The target is a Nudix hydrolase domain-containing protein from Verrucomicrobiota, and the binder is an 86-residue minibinder.

Target sequence: MALPSTSPPPNTPKRIRPVISCLLKHKDEILILKRSKLVGSFQGYWSCISGYMEKEEDPLETAYREVLEETRMPKEEISNHLLEGPFYSEAADVVFEAHWVLMETKIKRIVLDWEHEDCQWINSKKIPMEKVVPWLPTLIEYLLAKAEDI

Starting design, which is the first working design: MSKKQKRIVNKIKNQYRNAEKGLEEAKEFYGEDSDVVKIAEKELEQLEEIIKEIKEAESDKEAKEKLLDFGEKHSGVGPYLLLAFQ

Here is the predicted structure of the unmutated complex.
């Protein structure tokens, strides 16, 4: 899969909706989460932490909030981060401004909220091929490659 | 409530029970005044609200629409990012 554009589409509606996707990493393992039957899309698919940026938030603030909401992992357990993007994608009347975040964690304890029905720490080289949201492999490969450059 | 509405409510009640256990664990691990506990309490309130809305729905179609709206309101934008990535 190719990376999305780094610039907004020039001749599209002007409504831009900022979002984050966050990959948690502990040593050589990454966290994938299985979307529950209560979410609006891709029910039962493996994904990562994601959410809309709220008014006045920057992407890192959003990522900390969504991590806390979806896994109960507090900011104090996050030892390092990498912020990439924004990347732009277009649907119907909205342009999504996606920010990709990698966070290194001190611990692996996860307590899910209702948005996810399961989670798994996996070796970063063994991404499951079934019922995986299509952007997840590209997001993982990109962020892990960027982390190796640091 | 219709049979389908009852099934939906029962599935959400399973999540509510899990959230209650998670809240008690959060109180023990992080303390009753922690942000973790505040977030866990917010989750219970959200689940109570959607249960009420499903019970009050006048049709299976309305109940399904309320559940979909709930999921979209509180979940990420994965589907739109997916479409653009392709």
């Amino acid at each position: 899969m190719a990376l999305p554009s780094t610039s907004p589409p020039p001749n599209t509606p002007k409504r831009i909706r900022p979002v984050i996707s966050c990959l948690l990493k502990h040593k050589d393992e990454i966290l994938i989460l299985k979307r529950s039957k209560l979410v609006g899309s891709f029910q039962g698919y493996w994904s990562c932490i994601s959410g809309y940026m709220e008014k006045e938030e920057d992407p890192l603030e959003t990522a900390y909030r969504e991590v806390l909401e979806e896994t109960r992992m507090p900011k104090e357990e996050i030892s390092n981060h990498l912020l990439e993007g924004p990347f732009y994608s277009e649907a119907a009347d909205v342009v999504f401004e996606a920010h990709w975040v990698l966070m290194e964690t001190k611990i692996k304890r996860i307590v899910l909220d209702w948005e996810h029905e399961d989670c798994q720490w996996i070796n970063s080289k063994k991404i499951p091929m079934e019922k995986v949201v299509p952007w997840l492999p590209t997001l993982i490969e990109y962020l892990l490659a960027k982390a190796e450059d640091i | 409530m219709s049979k389908k509405q009852k099934r939906i409510v029962n599935k959400i009640k399973n999540q509510y029970r899990n959230a209650e256990k998670g809240l008690e664990e959060a109180k023990e691990f992080y303390g009753e005044d922690s942000d973790v506990v505040k977030i866990a309490e917010k989750e219970l309130e959200q689940l109570e609200e959607i249960i009420k809305e499903i019970k009050e729905a006048e049709s299976d179609k309305e109940a399904k629409e309320k559940l979909l709206d709930f999921g979209e309101k509180h979940s990420g934008v994965g589907p739109y990012l997916l479409l653009a990535f392709q």

All structures here are predicted, and every change in binding is a computed estimate made from those structures, not a laboratory measurement.

### Candidate 1: Y30N and E43S

This candidate combines Y30N on helix 1 with E43S on helix 2. If it goes ahead, the working design is predicted to remain the better binder of the target. In the working design, Tyr30 rests on the target's Pro74. Glu43 forms a salt bridge with the target's Arg72, lies against Asp113 and Trp114, and hydrogen-bonds to the backbone of Trp114. With both changes, the model gives no interface reliable enough to read. One likely factor is that serine has no charge to pair with Arg72, though the two changes are not separated. Neither is kept.

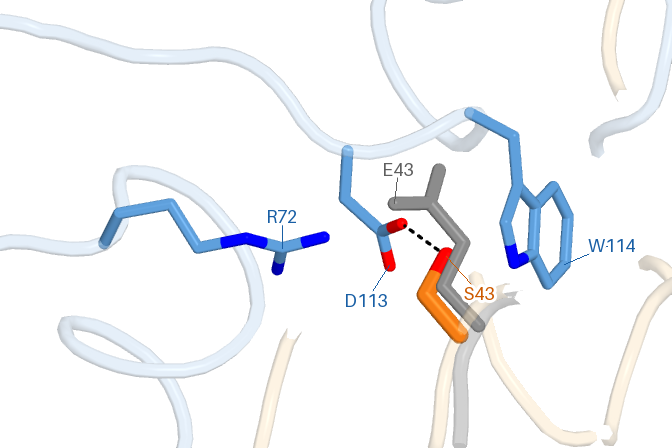
E43S beside the target's Arg72, Asp113 and Trp114, with the old side chain in gray, the new one in orange and the target residues in blue. Dashes in these pictures mark polar contacts in a single prediction; the discussion ignores those that don't recur across predictions.

### Candidate 2: E25W and L47R

The changes are E25W on helix 1 and L47R on helix 2. When they are modeled together, the complex with the target is predicted to be strongly destabilized. Glu25 sits only at the margin of the target's Val111, while Leu47 covers the target's Trp114. The new pair leaves no dependable contacts to describe. Arginine probably suits the Trp114 contact poorly, since it puts a charge where a nonpolar side chain was, but E25W may also contribute. The working design stays as it was.

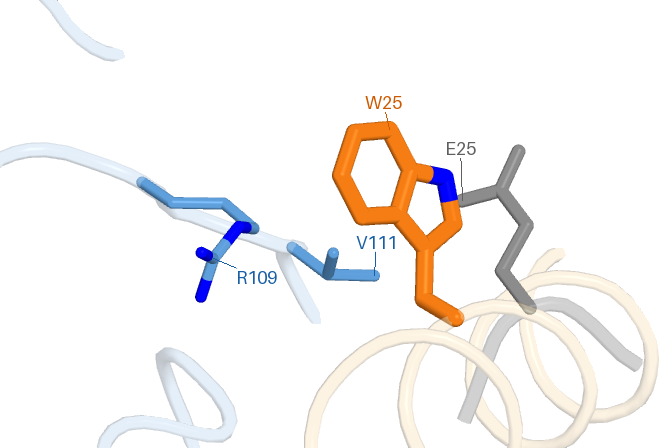
E25W near the target's Arg109 and Val111.

### Candidate 3: A40S and G71L

Here A40S on helix 2 joins G71L on helix 3. Relative to the working design, the pair is predicted to leave complex formation with the target about unaffected. Ala40 only grazes the target's Arg72, whereas Ser40 hydrogen-bonds to it. Gly71 has marginal contact with Leu38, Val39, Gly40 and Trp114 of the target, and Leu71 settles against Leu38 and Trp114. The binder also shifts, and Ile39 loses its contact with the target's Glu69. The gains and the loss may roughly cancel. Neither change is carried forward.

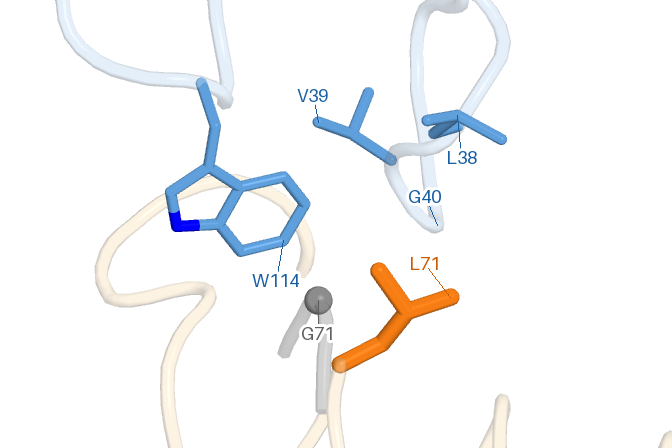
G71L facing the target's Leu38, Val39, Gly40 and Trp114.

### Candidate 4: F29K and F70Y

F29K lies on helix 1 and F70Y on helix 3. If both were made, binding to the target would probably be compromised, according to the prediction. Phe29 lies against the target's Arg109, and Phe70 against its Trp114. After the changes, the modeled interface is too uncertain to assign contacts. Lysine brings a positive charge to a position that faces the positive Arg109, which is a plausible cost. The share due to F70Y cannot be told apart. The working design is unchanged.

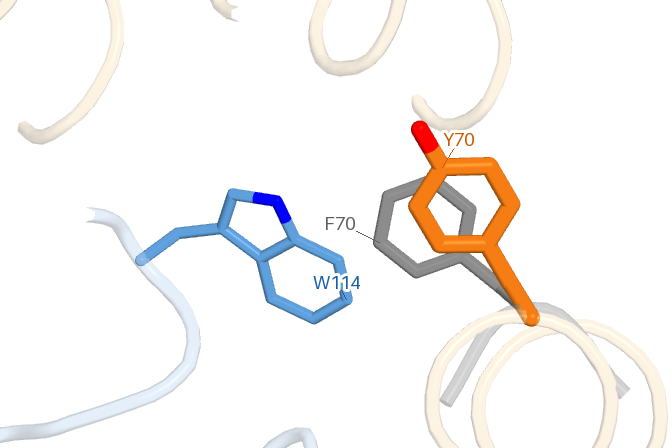
F70Y at the target's Trp114.

### Candidate 5: A26L and L81D

This candidate pairs A26L on helix 1 with L81D on helix 4. If it goes ahead, the working design is predicted to be outperformed as a binder of the target. Ala26 has no steady partner, but Leu26 reaches the target's Arg72 and Val111. Leu81 makes only slight contact with Trp135, while Asp81 forms a salt bridge with the target's Arg35. Gln15 also gains a hydrogen bond to the backbone of Trp114. The opposite charges of Asp81 and Arg35 offer a likely reason, as does the added nonpolar surface of Leu26; the pair does not show which matters more. Both changes enter the working design.

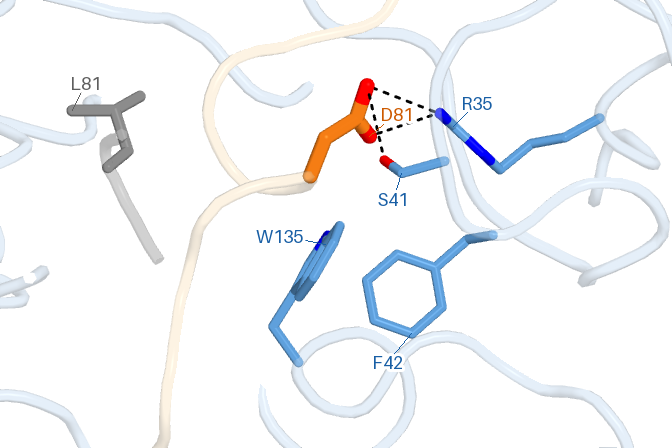
L81D with the target's Arg35, Ser41, Phe42 and Trp135, the old binder laid onto the new pose.

### Candidate 6: Q86Y

The only change is Q86Y, at the last residue of the chain. When it is modeled, the complex with the target is predicted to be destabilized. Gln86 has no steady contact with the target, and Tyr86 gains one by resting on Pro134. The contacts therefore do not explain the result; an added aromatic contact does not guarantee stronger predicted binding. Gln86 stays.

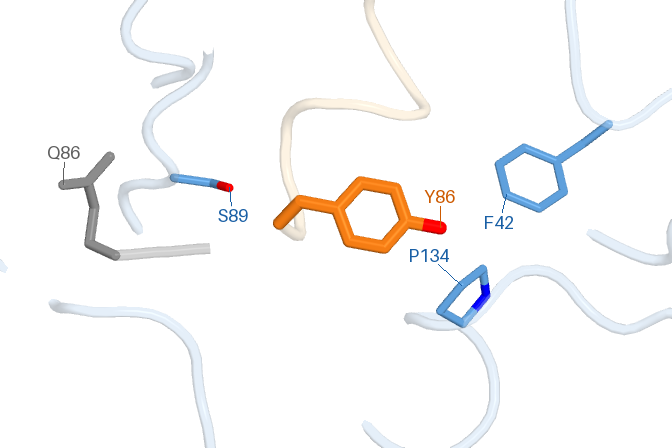
Q86Y near the target's Phe42, Ser89 and Pro134, the old binder laid onto the new pose.

### Candidate 7: Y30R and A40V

Y30R on helix 1 is combined with A40V on helix 2. Relative to the working design, the pair is predicted to disfavor complex formation with the target strongly. Tyr30 lies on the target's Pro74 and hydrogen-bonds to Arg109. Arg30 keeps the Pro74 contact and gains a salt bridge with Glu77, but the bond to Arg109 is gone. Val40 now rests on Arg72, which Ala40 only grazes. Elsewhere, Gln15 loses its hydrogen bond to the backbone of Trp114, and Ser75 loses one to Glu115. These lost polar contacts may outweigh the new salt bridge. Neither change is kept.

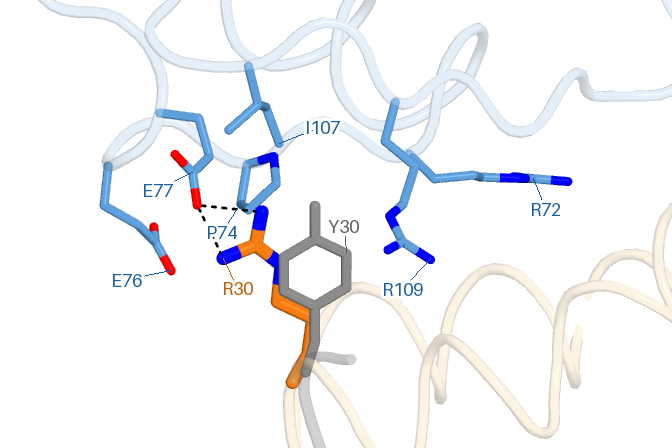
Y30R among the target's Arg72, Pro74, Glu76, Glu77, Ile107 and Arg109.

### Candidate 8: L47F and P79R

The changes are L47F on helix 2 and P79R in the loop before helix 4. If both were made, binding to the target would probably be compromised, the model suggests. Phe47 still covers the target's Trp114, as Leu47 does. Pro79 is marginal to Tyr52 and Phe96, and Arg79 finds no steady partner. The binder shifts, Ile12 leaves the target's Leu38, and Ser75 loses its hydrogen bond to Glu115. Glu43 also comes close to Asp113, which carries the same charge. These side effects probably matter, but neither change can be singled out. The working design keeps Leu47 and Pro79.

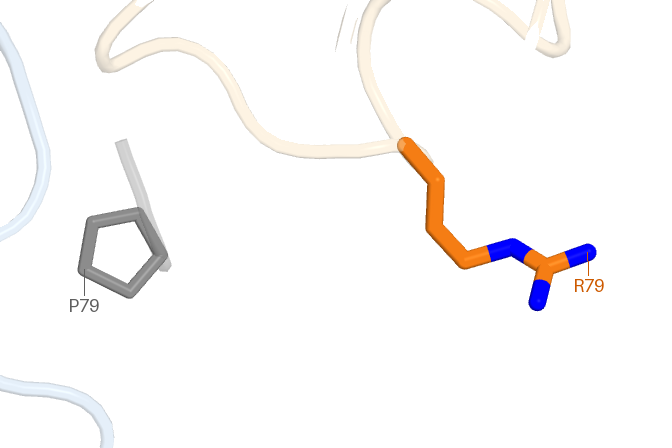
P79R with the old binder laid onto the new pose, where no target residue is close enough to be drawn.

### Candidate 9: V36P

V36P, on helix 2, is the only change. If it goes ahead, the working design is predicted to be outperformed as a binder of the target. Val36 touches the target's Arg72, while Pro36 lies against Leu68, Arg72 and Pro74. Ile39 also gains contact with Arg72, although Gln15 loses its hydrogen bond to the backbone of Trp114. The broader nonpolar contact is a likely reason for the gain, and because the change stands alone, the predicted benefit belongs to it. Pro36 enters the working design.

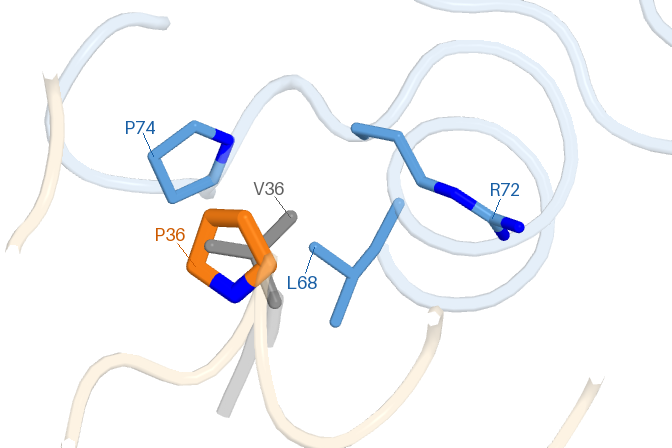
V36P against the target's Leu68, Arg72 and Pro74.

### Candidate 10: K11Q and P36L

K11Q on helix 1 is tried with P36L on helix 2. When they are modeled together, the complex with the target is predicted to be strongly destabilized. Lys11 is marginal to the target's Leu38, and Gln11 rests on Lys37 instead. Leu36 keeps Leu68 and Arg72 but loses Pro74. Gln15 gains hydrogen bonds to the backbones of Trp114 and His116, yet no longer lies against Trp114. Ile39 leaves Arg72, and a backbone-to-backbone hydrogen bond between Gly76 and the target's Gly51 disappears. The scattered losses may explain the drop, with the cause shared between two changes. Pro36 and Lys11 remain.

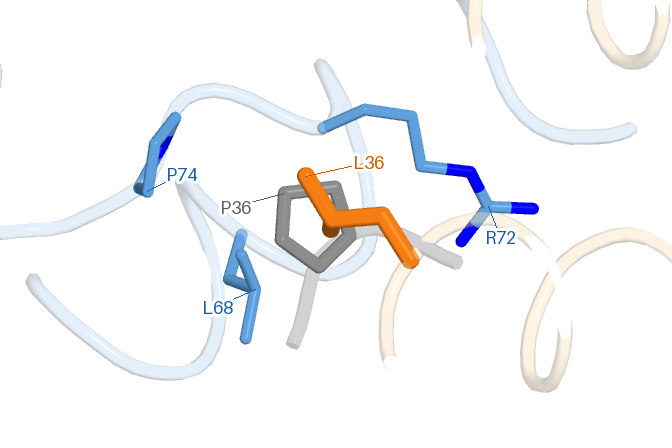
P36L against the target's Leu68, Arg72 and Pro74.

### Candidate 11: K11L and I12L

Two neighbors on helix 1 change, K11L and I12L. Relative to the working design, they are predicted to favor complex formation with the target. Lys11 is marginal to the target's Leu38, while Leu11 lies against both Lys37 and Leu38. Ile12 has no steady contact, and Leu12 reaches Leu38. Glu43 comes near the like-charged Asp113, an apparent drawback that does not prevent the gain. Nonpolar side chains probably suit the nonpolar Leu38, though the two contributions are not separated. Both leucines enter the working design.

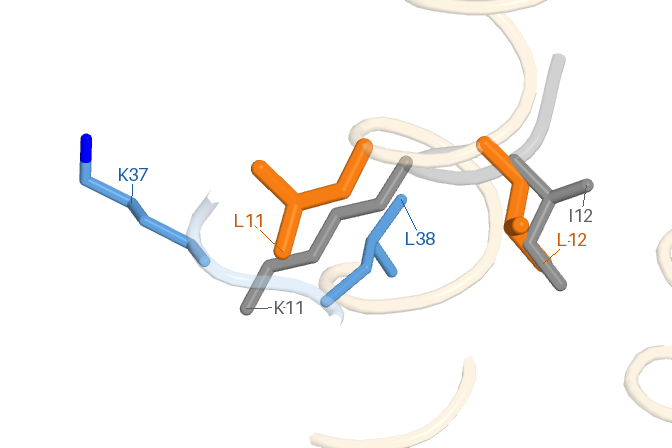
K11L and I12L at the target's Lys37 and Leu38.

### Candidate 12: F29V and V77H

F29V is on helix 1 and V77H in the loop between helices 3 and 4. If both were made, binding to the target would probably be about untouched, by the model's estimate. Val29 still lies against the target's Arg109, as Phe29 does. Val77 touches Arg35, Val39 and Glu115; His77 gives up Val39 but hydrogen-bonds to Arg35 and Ser50. Ser75 loses its contact with Trp114. The new polar contacts may offset the lost ones. Neither change is adopted.

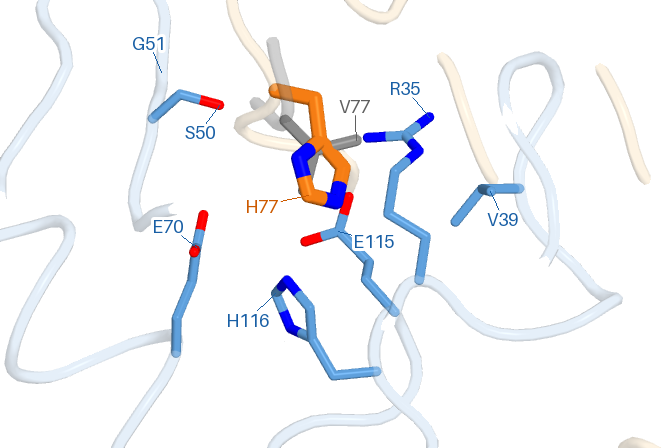
V77H among the target's Arg35, Val39, Ser50, Gly51, Glu70, Glu115 and His116.

### Candidate 13: Q15N and P79V

Q15N on helix 1 comes with P79V in the loop before helix 4. If this candidate goes ahead, the working design is predicted to remain the better binder of the target. Gln15 hydrogen-bonds to the backbones of Trp114 and His116 and lies against Trp114. Asn15 keeps only the contact with Trp114. Position 79 stays marginal, trading Phe96 for Tyr52. Glu43 is no longer close to Asp113, but that relief does not rescue the candidate. Asparagine is shorter than glutamine, which probably costs the hydrogen bonds; any effect of P79V remains unclear. Gln15 and Pro79 stay.

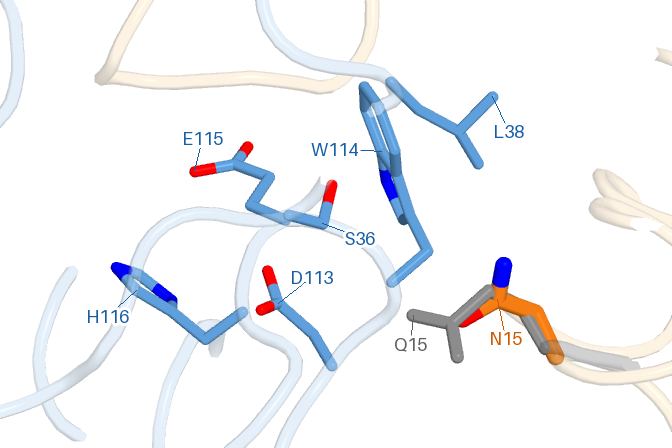
Q15N near the target's Ser36, Leu38, Asp113, Trp114, Glu115 and His116.

### Candidate 14: A40S and A84L

A40S on helix 2 is paired with A84L on helix 4. When they are modeled together, the complex with the target is predicted to be about unaffected. Ser40, like Ala40, only grazes the target's Arg72. Ala84 is marginal to Ser41, and Leu84 has no steady contact. So little changes at the interface that a near tie is unsurprising. The working design keeps both alanines.

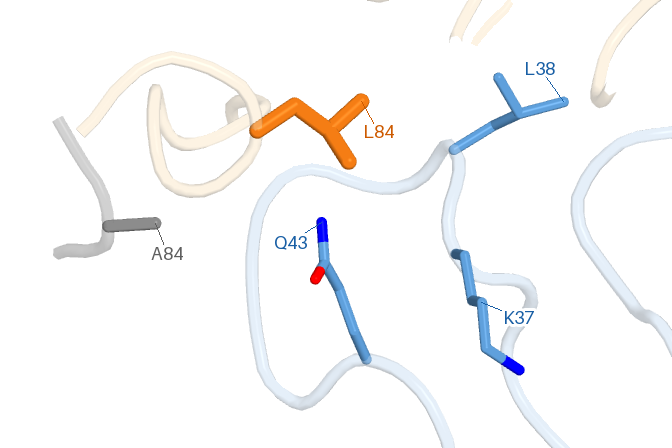
A84L near the target's Lys37, Leu38 and Gln43, the old binder laid onto the new pose.

### Candidate 15: A40Q and Y80M

The changes are A40Q on helix 2 and Y80M in the loop before helix 4. Relative to the working design, they are predicted to leave complex formation with the target about unaffected. Gln40 hydrogen-bonds to the target's Arg72, which Ala40 only grazes. Tyr80 lies against Phe96 and Trp135, while Met80 keeps only Trp135. Ser75 also leaves Trp114, and Glu43 moves away from the like-charged Asp113. Gains and losses may balance. Neither change is carried forward.

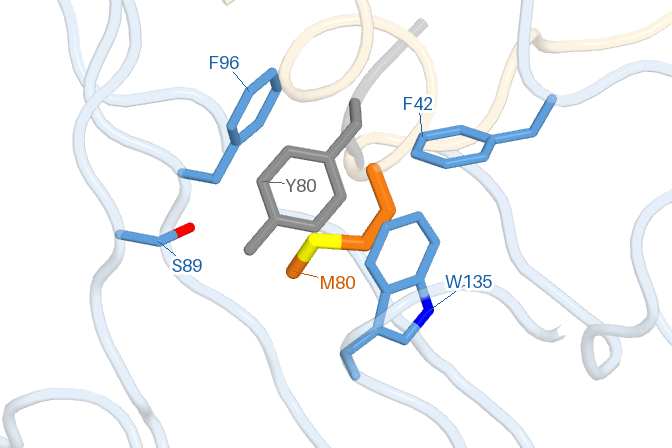
Y80M near the target's Phe42, Ser89, Phe96 and Trp135.

### Candidate 16: L12I and L47Y

L12I on helix 1 joins L47Y on helix 2. If both were made, binding to the target would probably be badly compromised, the prediction indicates. Ile12 still touches the target's Leu38. Tyr47 still covers Trp114 and adds a hydrogen bond to its backbone. Yet Leu11 leaves Leu38, and both Gln15 and Glu43 lose their contact with Trp114. The losses around the changed residues probably outweigh the new bond, though neither change can be blamed alone. Both leucines stay.

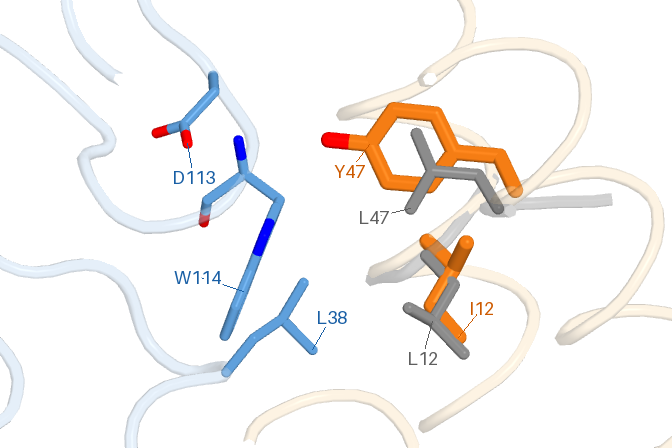
L47Y and L12I near the target's Leu38, Asp113 and Trp114.

### Candidate 17: P36F and Y80F

P36F on helix 2 is tried with Y80F in the loop before helix 4. If this candidate goes ahead, the working design is predicted to remain the better binder of the target by a wide margin. Pro36 lies against the target's Leu68, Arg72 and Pro74, and Tyr80 against Phe96 and Trp135. With both changed, no trustworthy set of contacts emerges. Phenylalanine is much bulkier than proline and may fit poorly at position 36, but Y80F could share the cost. Neither is kept.

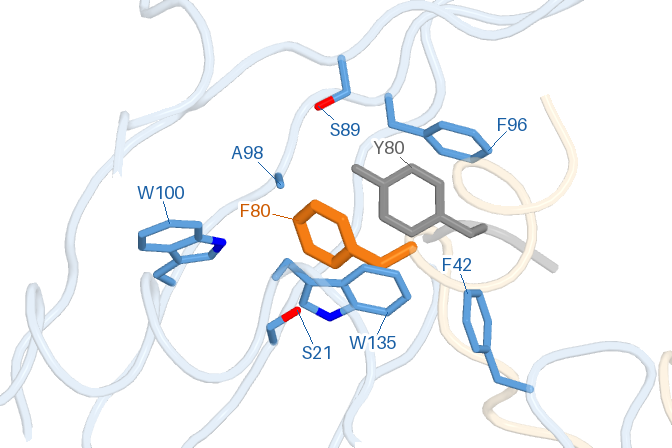
Y80F among the target's Ser21, Phe42, Ser89, Phe96, Ala98, Trp100 and Trp135.

### Candidate 18: P36D and H74F

P36D on helix 2 is combined with H74F on helix 3. When they are modeled together, the complex with the target is predicted to be strongly destabilized. Pro36 has its contacts with Leu68, Arg72 and Pro74, while His74 is marginal to Trp114 and Glu115. The model settles on no clear interface for the changed binder. A charged aspartate is probably a poor match for the nonpolar Leu68 and Pro74, though H74F is not ruled out as a cause. The working design stands.

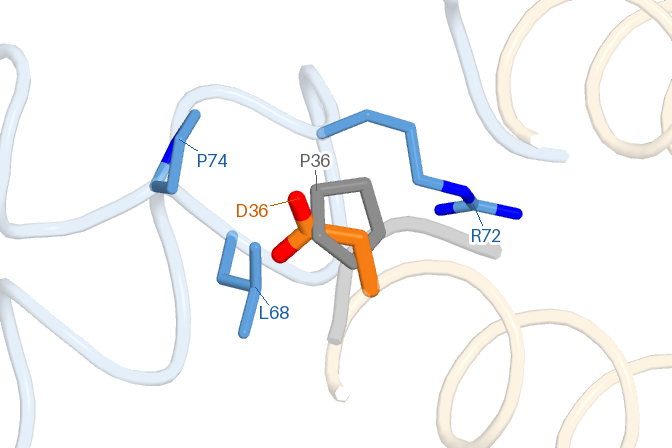
P36D at the target's Leu68, Arg72 and Pro74.

### The final design

The best design overall is the working design from candidate 11, carrying K11L, I12L, A26L, V36P and L81D. It is predicted to bind far better than the starting design.

Final design: MSKKQKRIVNLLKNQYRNAEKGLEELKEFYGEDSDPVKIAEKELEQLEEIIKEIKEAESDKEAKEKLLDFGEKHSGVGPYDLLAFQ

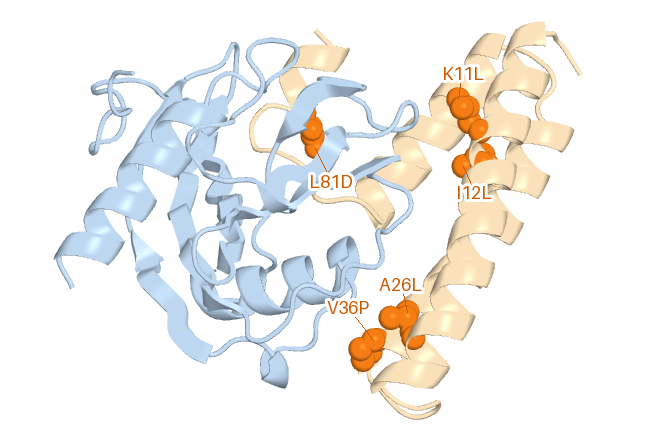
The whole final complex, with the target in pale blue, the binder in pale orange and the side chains that differ from the start as orange spheres.

### What the target favors

The predictions favor nonpolar side chains on helix 1 at positions 11, 12 and 26, where leucines meet the target's Leu38, Arg72 and Val111. At position 36 they favor proline: it helps on its own, while leucine, phenylalanine and aspartate all fall far behind, each alongside another change.

Around the target's Trp114, the predictions favor keeping Leu47, Gln15 and Glu43. Arginine, phenylalanine and tyrosine at position 47 all appear in weaker candidates, as do the shorter Asn15 and the uncharged Ser43, though always with a partner change. Tyr30 also looks worth keeping, with the same doubt. Acidic side chains suit the target's arginines: Asp81 pairs with Arg35, Glu43 with Arg72 and, in the final model, Glu25 with Arg109.

Positions 40 and 80 look more tolerant. Serine or glutamine at 40 and methionine at 80 appear in candidates that roughly tie, but valine at 40 and phenylalanine at 80 appear in much weaker ones. Position 29 accepts valine in a near tie, whereas lysine there belongs to a weaker pair.

The predictions advise against placing a positive charge against Trp114 or Arg109, and against judging a change by its new contact alone. Tyr86 gains a contact and still weakens predicted binding, and Tyr47 and Arg30 gain bonds in candidates that lose others nearby.